The target is an Rrf2 family transcriptional regulator from an Acidobacteriota bacterium.

Target sequence: MFSTTSEYALRAIVAVVRANKESGVQARELARETGVPSSYLYKILATLRRSGILSGSRGSHGGYHLGREPHEIPLIDIVSLFEVVRTNKACLLSETQPCDDTNLCSAHQHWEHVQRTYLDFLTTKTIADLASPRSE

Starting minibinder: PPYDYDAMSPKELEDLIWDAFDNGEELEAFRAIRALKERFGDPEDGPDPPFMDDAELDAFLAEYAAQ

Modelled complex:
């Protein structure tokens, strides 16, 4: 599962999309709307702007808007800015060593399925999917 | 930078940080973040560090100052 920082980053981006303001969303408004602590939000905004996910260029009327279309931003592009996303079969009991064929734990197949489902979610869903209501 | 951070309250520094982000003055924002951290410490303790460590701050400051 993704980290607290990644969760907060996704909340911030979705709030920008849902606000749908041409002038952008101010940082203090994002903190208020999302409940993200300021200590996290400072880093998140700086990282997202540097990556091009958010734009808030100098000389604008302030605030943040998306730098790319929401449907073009898979969730893995956000999560990977703040943490390592494992793309291989990693062992639950070791972050650095895979389970090998001679040392598989009894839960290995279910763990592998959980990891695959999580990676599929991150790679197939986009910011547009998160920002969209389930039914309109 | 025109600000005397040592003369500013925590609230004044936080207001400066927010205003700087909103105006695209991120170098000023990170200078104010550094000052807030140095004078008043990290804002919270938690399972993940909620505040930028000194190495991250140095990296941001160096990158923005080179622009």
């Amino acid at each position: 599962m993704f980290s607290t920082t990644s969760e907060y980053a996704l909340r911030a981006i979705v709030a920008v999309v849902r606000a749908n303001k041409e002038s952008g969303v101010q940082a203090r408004e994002l903190a208020r709307e999302t409940g993200v602590p300021s200590s996290y939000l400072y880093k998140i905004l700086a990282t997202l702007r540097r990556s091009g996910i958010l734009s808030g260029s100098r000389g604008s009327h302030g605030g943040y808007h998306l730098g790319r279309e929401p449907h073009e931003i898979p969730l893995i592009d956000i999560v990977s800015l703040f943490e390592v996303v494992r793309t291989n079969k990693a062992c639950l009991l070791s972050e650095t060593q895979p389970c090998d064929d001679t040392n598989l734990c009894s839960a290995h197949q279910h763990w592998e399925h959980v990891q695959r489902t999580y990676l599929d979610f991150l790679t197939t869903k986009t910011i547009a999917d998160l920002a969209s209501p389930r039914s309109e | 930078p025109p600000y005397d951070y040592d003369a500013m309250s925590p609230k004044e520094l936080e207001d400066l940080i927010w205003d700087a982000f909103d105006n695209g003055e991120e170098l000023e924002a990170f200078r104010a973040i550094r000052a807030l951290k140095e004078r008043f410490g990290d804002p919270e303790d938690g399972p993940d560090p909620p505040f930028m460590d000194d190495a991250e701050l140095d990296a941001f400051l160096a990158e923005y100052a080179a622009q």

Every structure and outcome described here was computed by a model, not measured in an experiment.

## Round 1: E56N and E63K

The binder bearing E56N and E63K was predicted to engage the target far less tightly than the starting design. These helix 3 glutamates had formed salt bridges with target K43 and R50, respectively, and the variant had no reliable pose. Losing an acid near K43 or placing a positive charge near R50 could each have contributed.

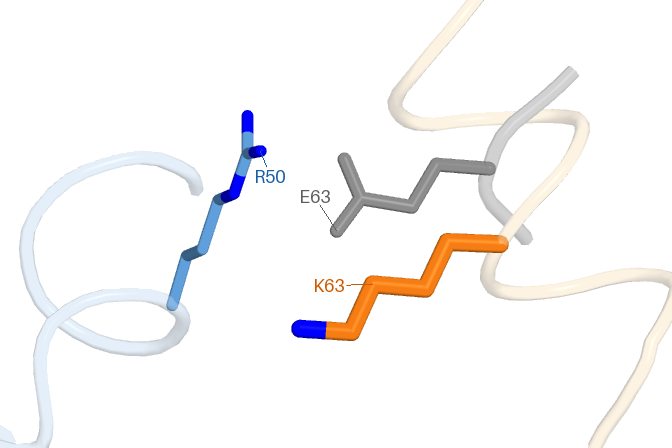
E63K beside target R50, with the old side chain gray, the new one orange and the target's residues blue. Throughout, dashed lines are the polar contacts of just the one model drawn; the text counts only contacts that most of the models share.

## Round 2: E26G and P50A

The E26G and P50A variant behaved in the model as a severely compromised binder. In helix 2, E26 had formed a salt bridge with target R49, while the loop backbone at P50 had hydrogen-bonded to target S39. No convincing complex emerged, perhaps through the lost charge pair, added flexibility or both.

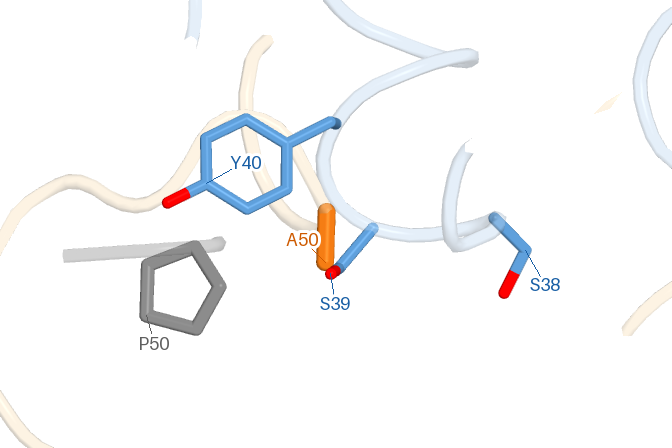
P50A near target S38, S39 and Y40, with the variant laid onto the earlier pose.

## Round 3: I33D and E56Q

After I33D and E56Q, the binder showed a large loss in predicted affinity. I33 in helix 2 had rested against target Y42, and E56 had paired with target K43. The variant could not be placed reliably. Burying an acid against an aromatic ring was probably costly, though the substitutions were not separated.

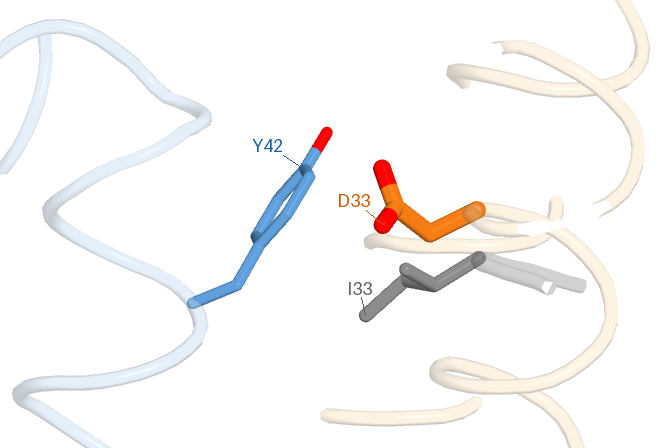
I33D beside target Y42, with the variant superimposed on the earlier pose.

## Round 4: D22P and E63S

The D22P and E63S variant was compared with the working design, and its predicted binding was judged far worse. D22 in helix 1 had touched target Q26 and hydrogen-bonded to the backbone of target A27; E63 had paired with target R50. No dependable pose remained. Proline lacks the carboxylate and can distort a helix, making it a plausible but unisolated cause.

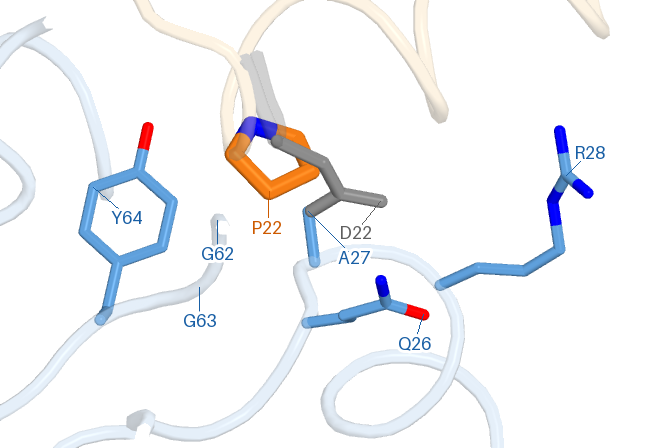
D22P near target Q26, A27 and G63, with the variant overlaid on the earlier pose.

## Round 5: F21H

F21H seemed to diminish predicted affinity. This helix 1 phenylalanine had leaned against target Y42, and the variant's placement was uncertain. Histidine keeps a ring but is smaller and more polar, suggesting that aromatic character alone was insufficient.

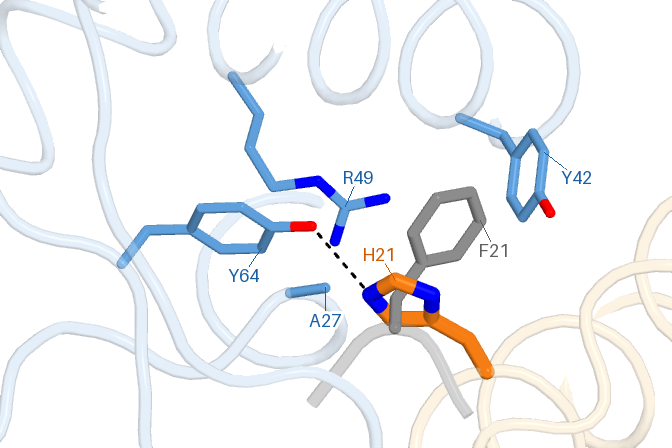
F21H among target A27, Y42, R49 and Y64.

## Round 6: F21M and F30M

With F21M and F30M, the binder was expected to bind the target less readily. F21 had met target Y42, and F30 in helix 2 had covered target A46. The variant lacked a clear pose. Flexible methionine may have replaced a flat, rigid ring poorly at either site.

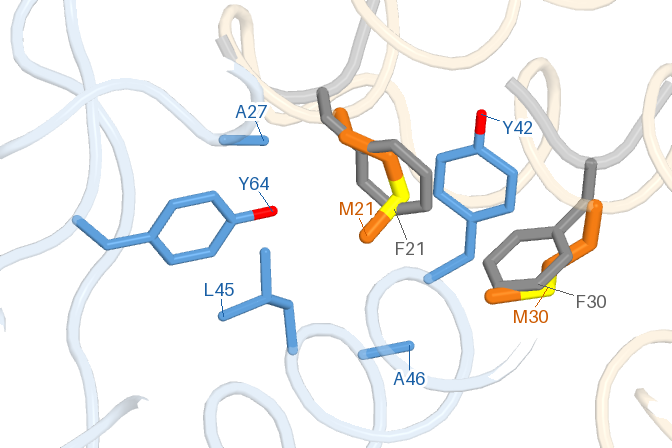
F21M and F30M near target Y42, L45 and A46.

## Round 7: E26Y

The binder bearing E26Y was predicted to engage the target far less tightly than the working design. E26 had both lain against target R49 and paired with its charge. Tyrosine gave no trustworthy pose, suggesting that the site needed an acid, could not fit a bulky ring, or both.

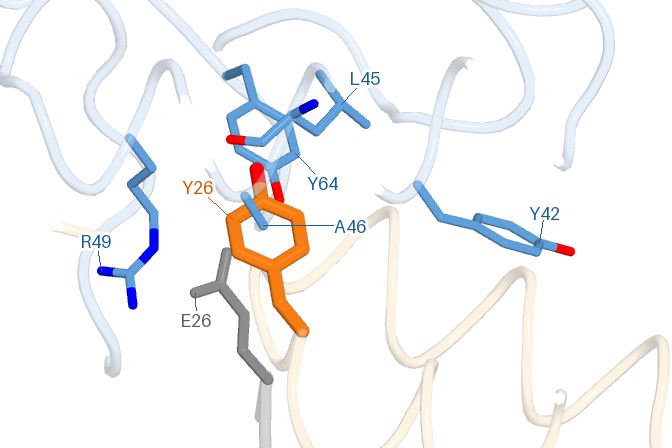
E26Y near target A46, R49 and Y64, with the variant laid onto the earlier pose.

## Round 8: L27A

Variant L27A behaved in the model as roughly equivalent to the working design. Neither residue at this helix 2 position contacted the target consistently, which probably explained the tolerance. The starting sequence remained the working design.

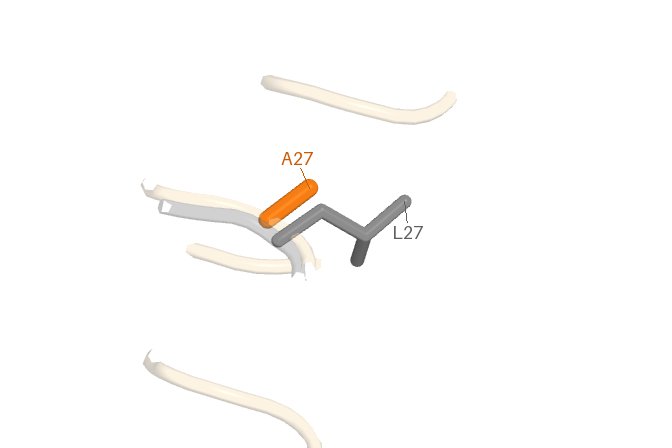
L27A, with no target residue close enough to draw.

## Round 9: E56R

After E56R, the binder showed a loss in predicted affinity. The substitution removed the acidic partner of target K43, and no reliable complex was found. Arginine likely turned an attraction into a repulsion between positive charges.

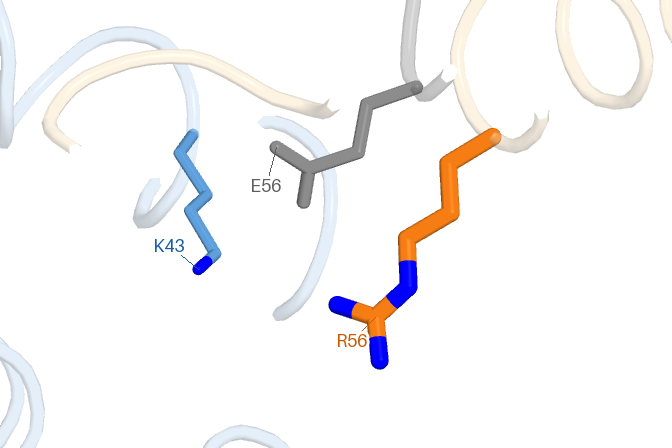
E56R beside target K43.

## Round 10: N23H

The N23H variant's predicted binding was judged better, and it became the working design. In helix 1, N23 had grazed target R58, whereas histidine brushed target G59, H61 and G62. The backbone of binder F21 gained a hydrogen bond to target Y64, and binder F60 exchanged contact with target R50 for K43. Histidine's own contacts were light, so the benefit may have come from a small resettling of the binder.

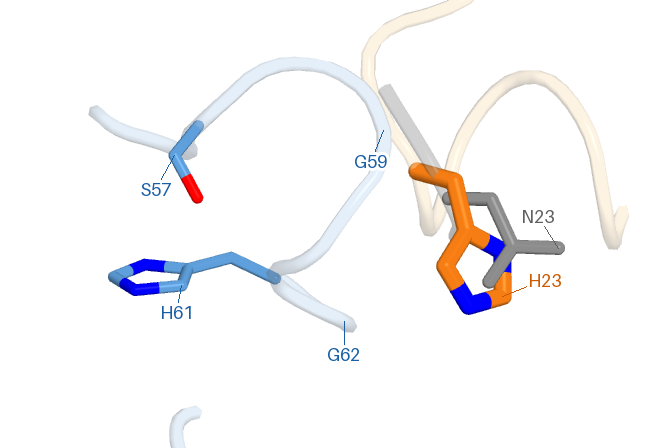
N23H near target S57, G59, H61 and G62.

## Round 11: D54E

D54E seemed to leave predicted affinity about intact and was not retained. Neither acid at this helix 3 position held a lasting contact with the target, so the extra reach apparently offered nothing.

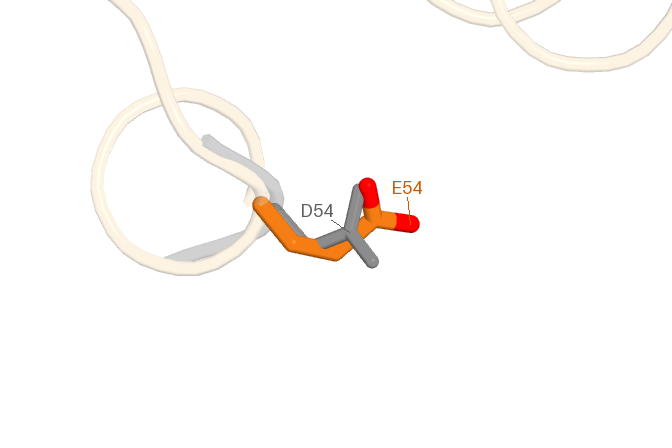
D54E, with no target residue near enough to show.

## Round 12: I33S

With I33S, the binder was expected to bind the target far less readily. A small polar side chain replaced the isoleucine against target Y42, leaving no credible pose. This single substitution supported what round 3 had suggested: position 33 probably needed hydrophobic bulk, whether for the contact or for the binder's own fold.

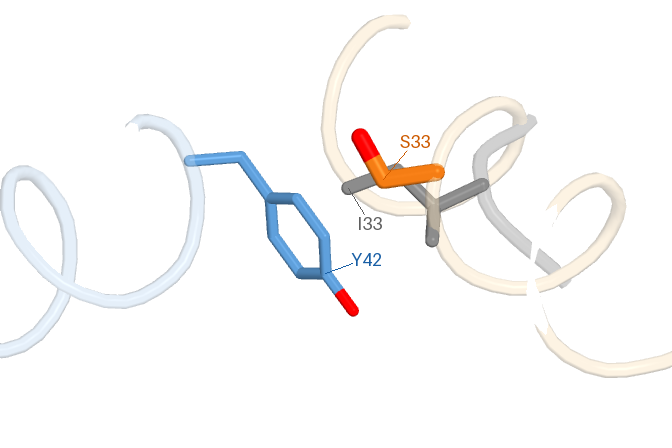
I33S beside target Y42.

## Round 13: D22L

The binder bearing D22L was predicted to engage the target far less tightly than the working design. D22 had touched target Q26, hydrogen-bonded to the backbone of target A27 and shared a main-chain hydrogen bond with target G63. The variant's pose was unresolved. Leucine suits helices but, like proline, cannot accept a side-chain hydrogen bond, which pointed to the carboxylate's importance.

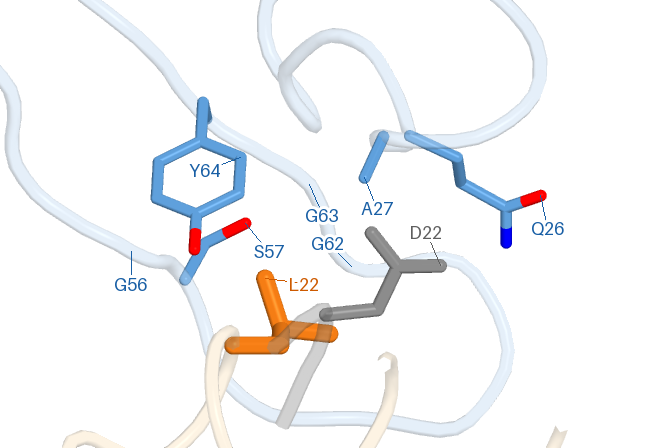
D22L among target Q26, A27, G62, G63 and Y64.

## Round 14: E63L

Variant E63L behaved in the model as an improved binder and was carried forward alongside N23H. Leucine kept the packing against target R50 without the salt bridge, while binder M52 lost contact with target K43. The contacts did not clearly explain the gain, though leucine may have suited the hydrocarbon stretch of arginine. The dispensable salt bridge made E63S a less likely cause of the loss in round 4.

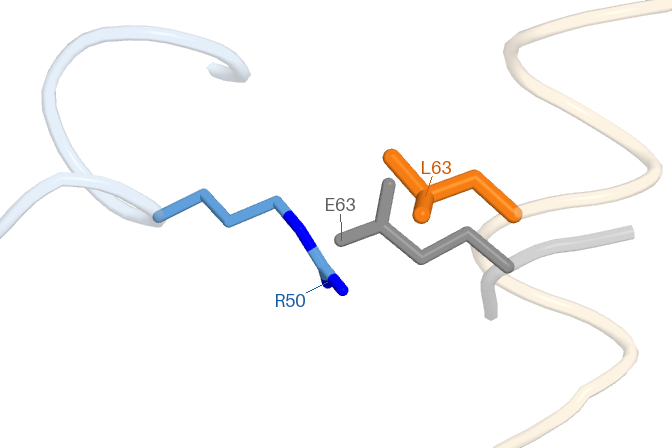
E63L beside target R50.

## Round 15: G46E and P49A

After G46E and P49A, the binder showed a gain in predicted affinity, and both loop substitutions joined the working design. G46 had made no consistent contact, but E46 lay against target P37 and hydrogen-bonded to target S38, including its backbone. A49 kept proline's contact with target Y40, and added packing on target P37 and a backbone hydrogen bond to target S39. An acid suits the exposed amides at a helix's start, and alanine may have relaxed the loop, but neither could be credited alone.

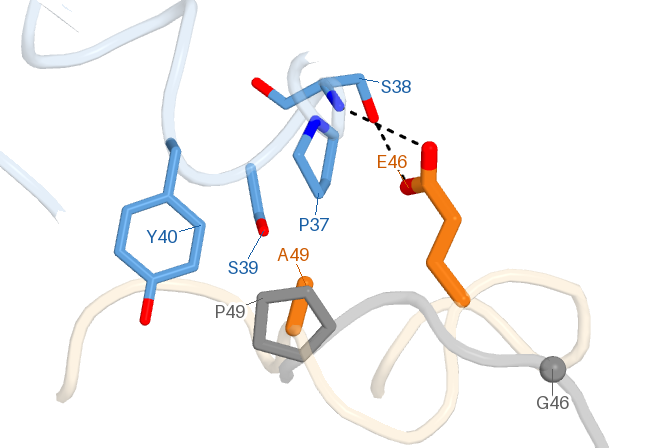
G46E and P49A beside target P37, S38, S39 and Y40.

## Round 16: F21T

Against the working design, the F21T variant's predicted binding was judged far worse. F21 had pressed against target Y42 while its backbone hydrogen-bonded to target Y64. Threonine yielded no dependable pose. Small, polar and poorly suited to helices, it probably mimicked phenylalanine even less well than histidine or methionine had.

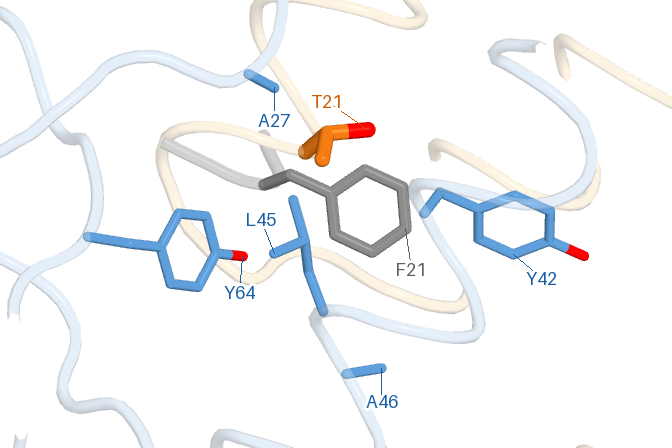
F21T near target Y42, L45 and Y64.

## Round 17: P50D

P50D seemed to diminish predicted affinity and was not kept. The loop lost its backbone hydrogen bond from position 50 to target S39, and aspartate only skimmed target Y40 and K43. Binder A49 also lost its contacts with target P37 and S39, suggesting that proline had held this stretch in shape.

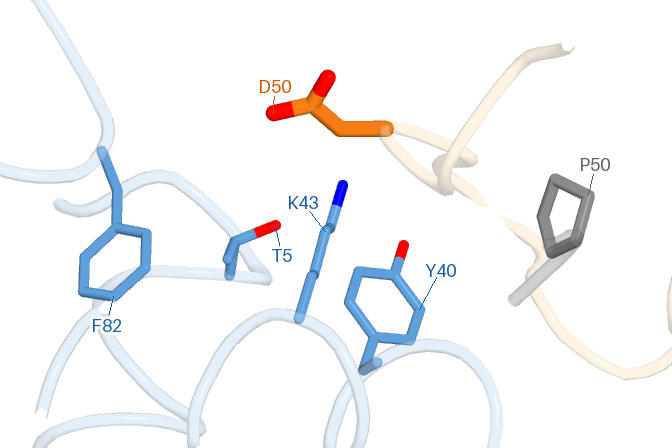
P50D near target Y40 and K43, with the old binder laid onto the new pose.

## The final design and the target's preferences

The best design carried N23H, G46E, P49A and E63L. It was predicted to bind far better than the starting design, with a confidently modelled interface.

Final sequence: PPYDYDAMSPKELEDLIWDAFDHGEELEAFRAIRALKERFGDPEDEPDAPFMDDAELDAFLALYAAQ

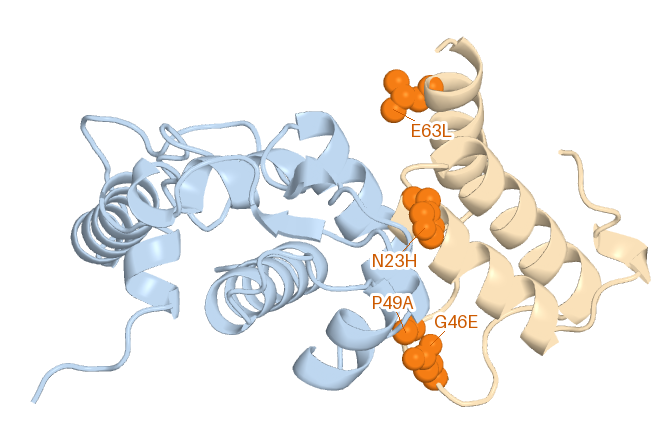
The final complex, with the target pale blue, the binder pale orange and the substituted side chains as orange spheres.

The predictions favored a hydrophobic cluster around target Y42, with phenylalanine at binder position 21 and isoleucine at 33. Binder I17, W18 and F51 completed that cluster but were never varied, nor was D15, which paired with target R28.

Around this core, they favored acids at binder positions 22, 26 and 56, facing the target's A27 backbone, R49 and K43, respectively. At the edges, binder L63 was preferred to glutamate against target R50, and binder H23 to asparagine beside target S60 and H61. Along target P37 to Y40, the favored binder loop combined E46 and A49 with a retained P50.

The predictions argued against smaller or polar residues at binder positions 21 and 33, giving up the acids at 22 and 26, replacing P50, and putting positive charge opposite target K43 or, less certainly, R50.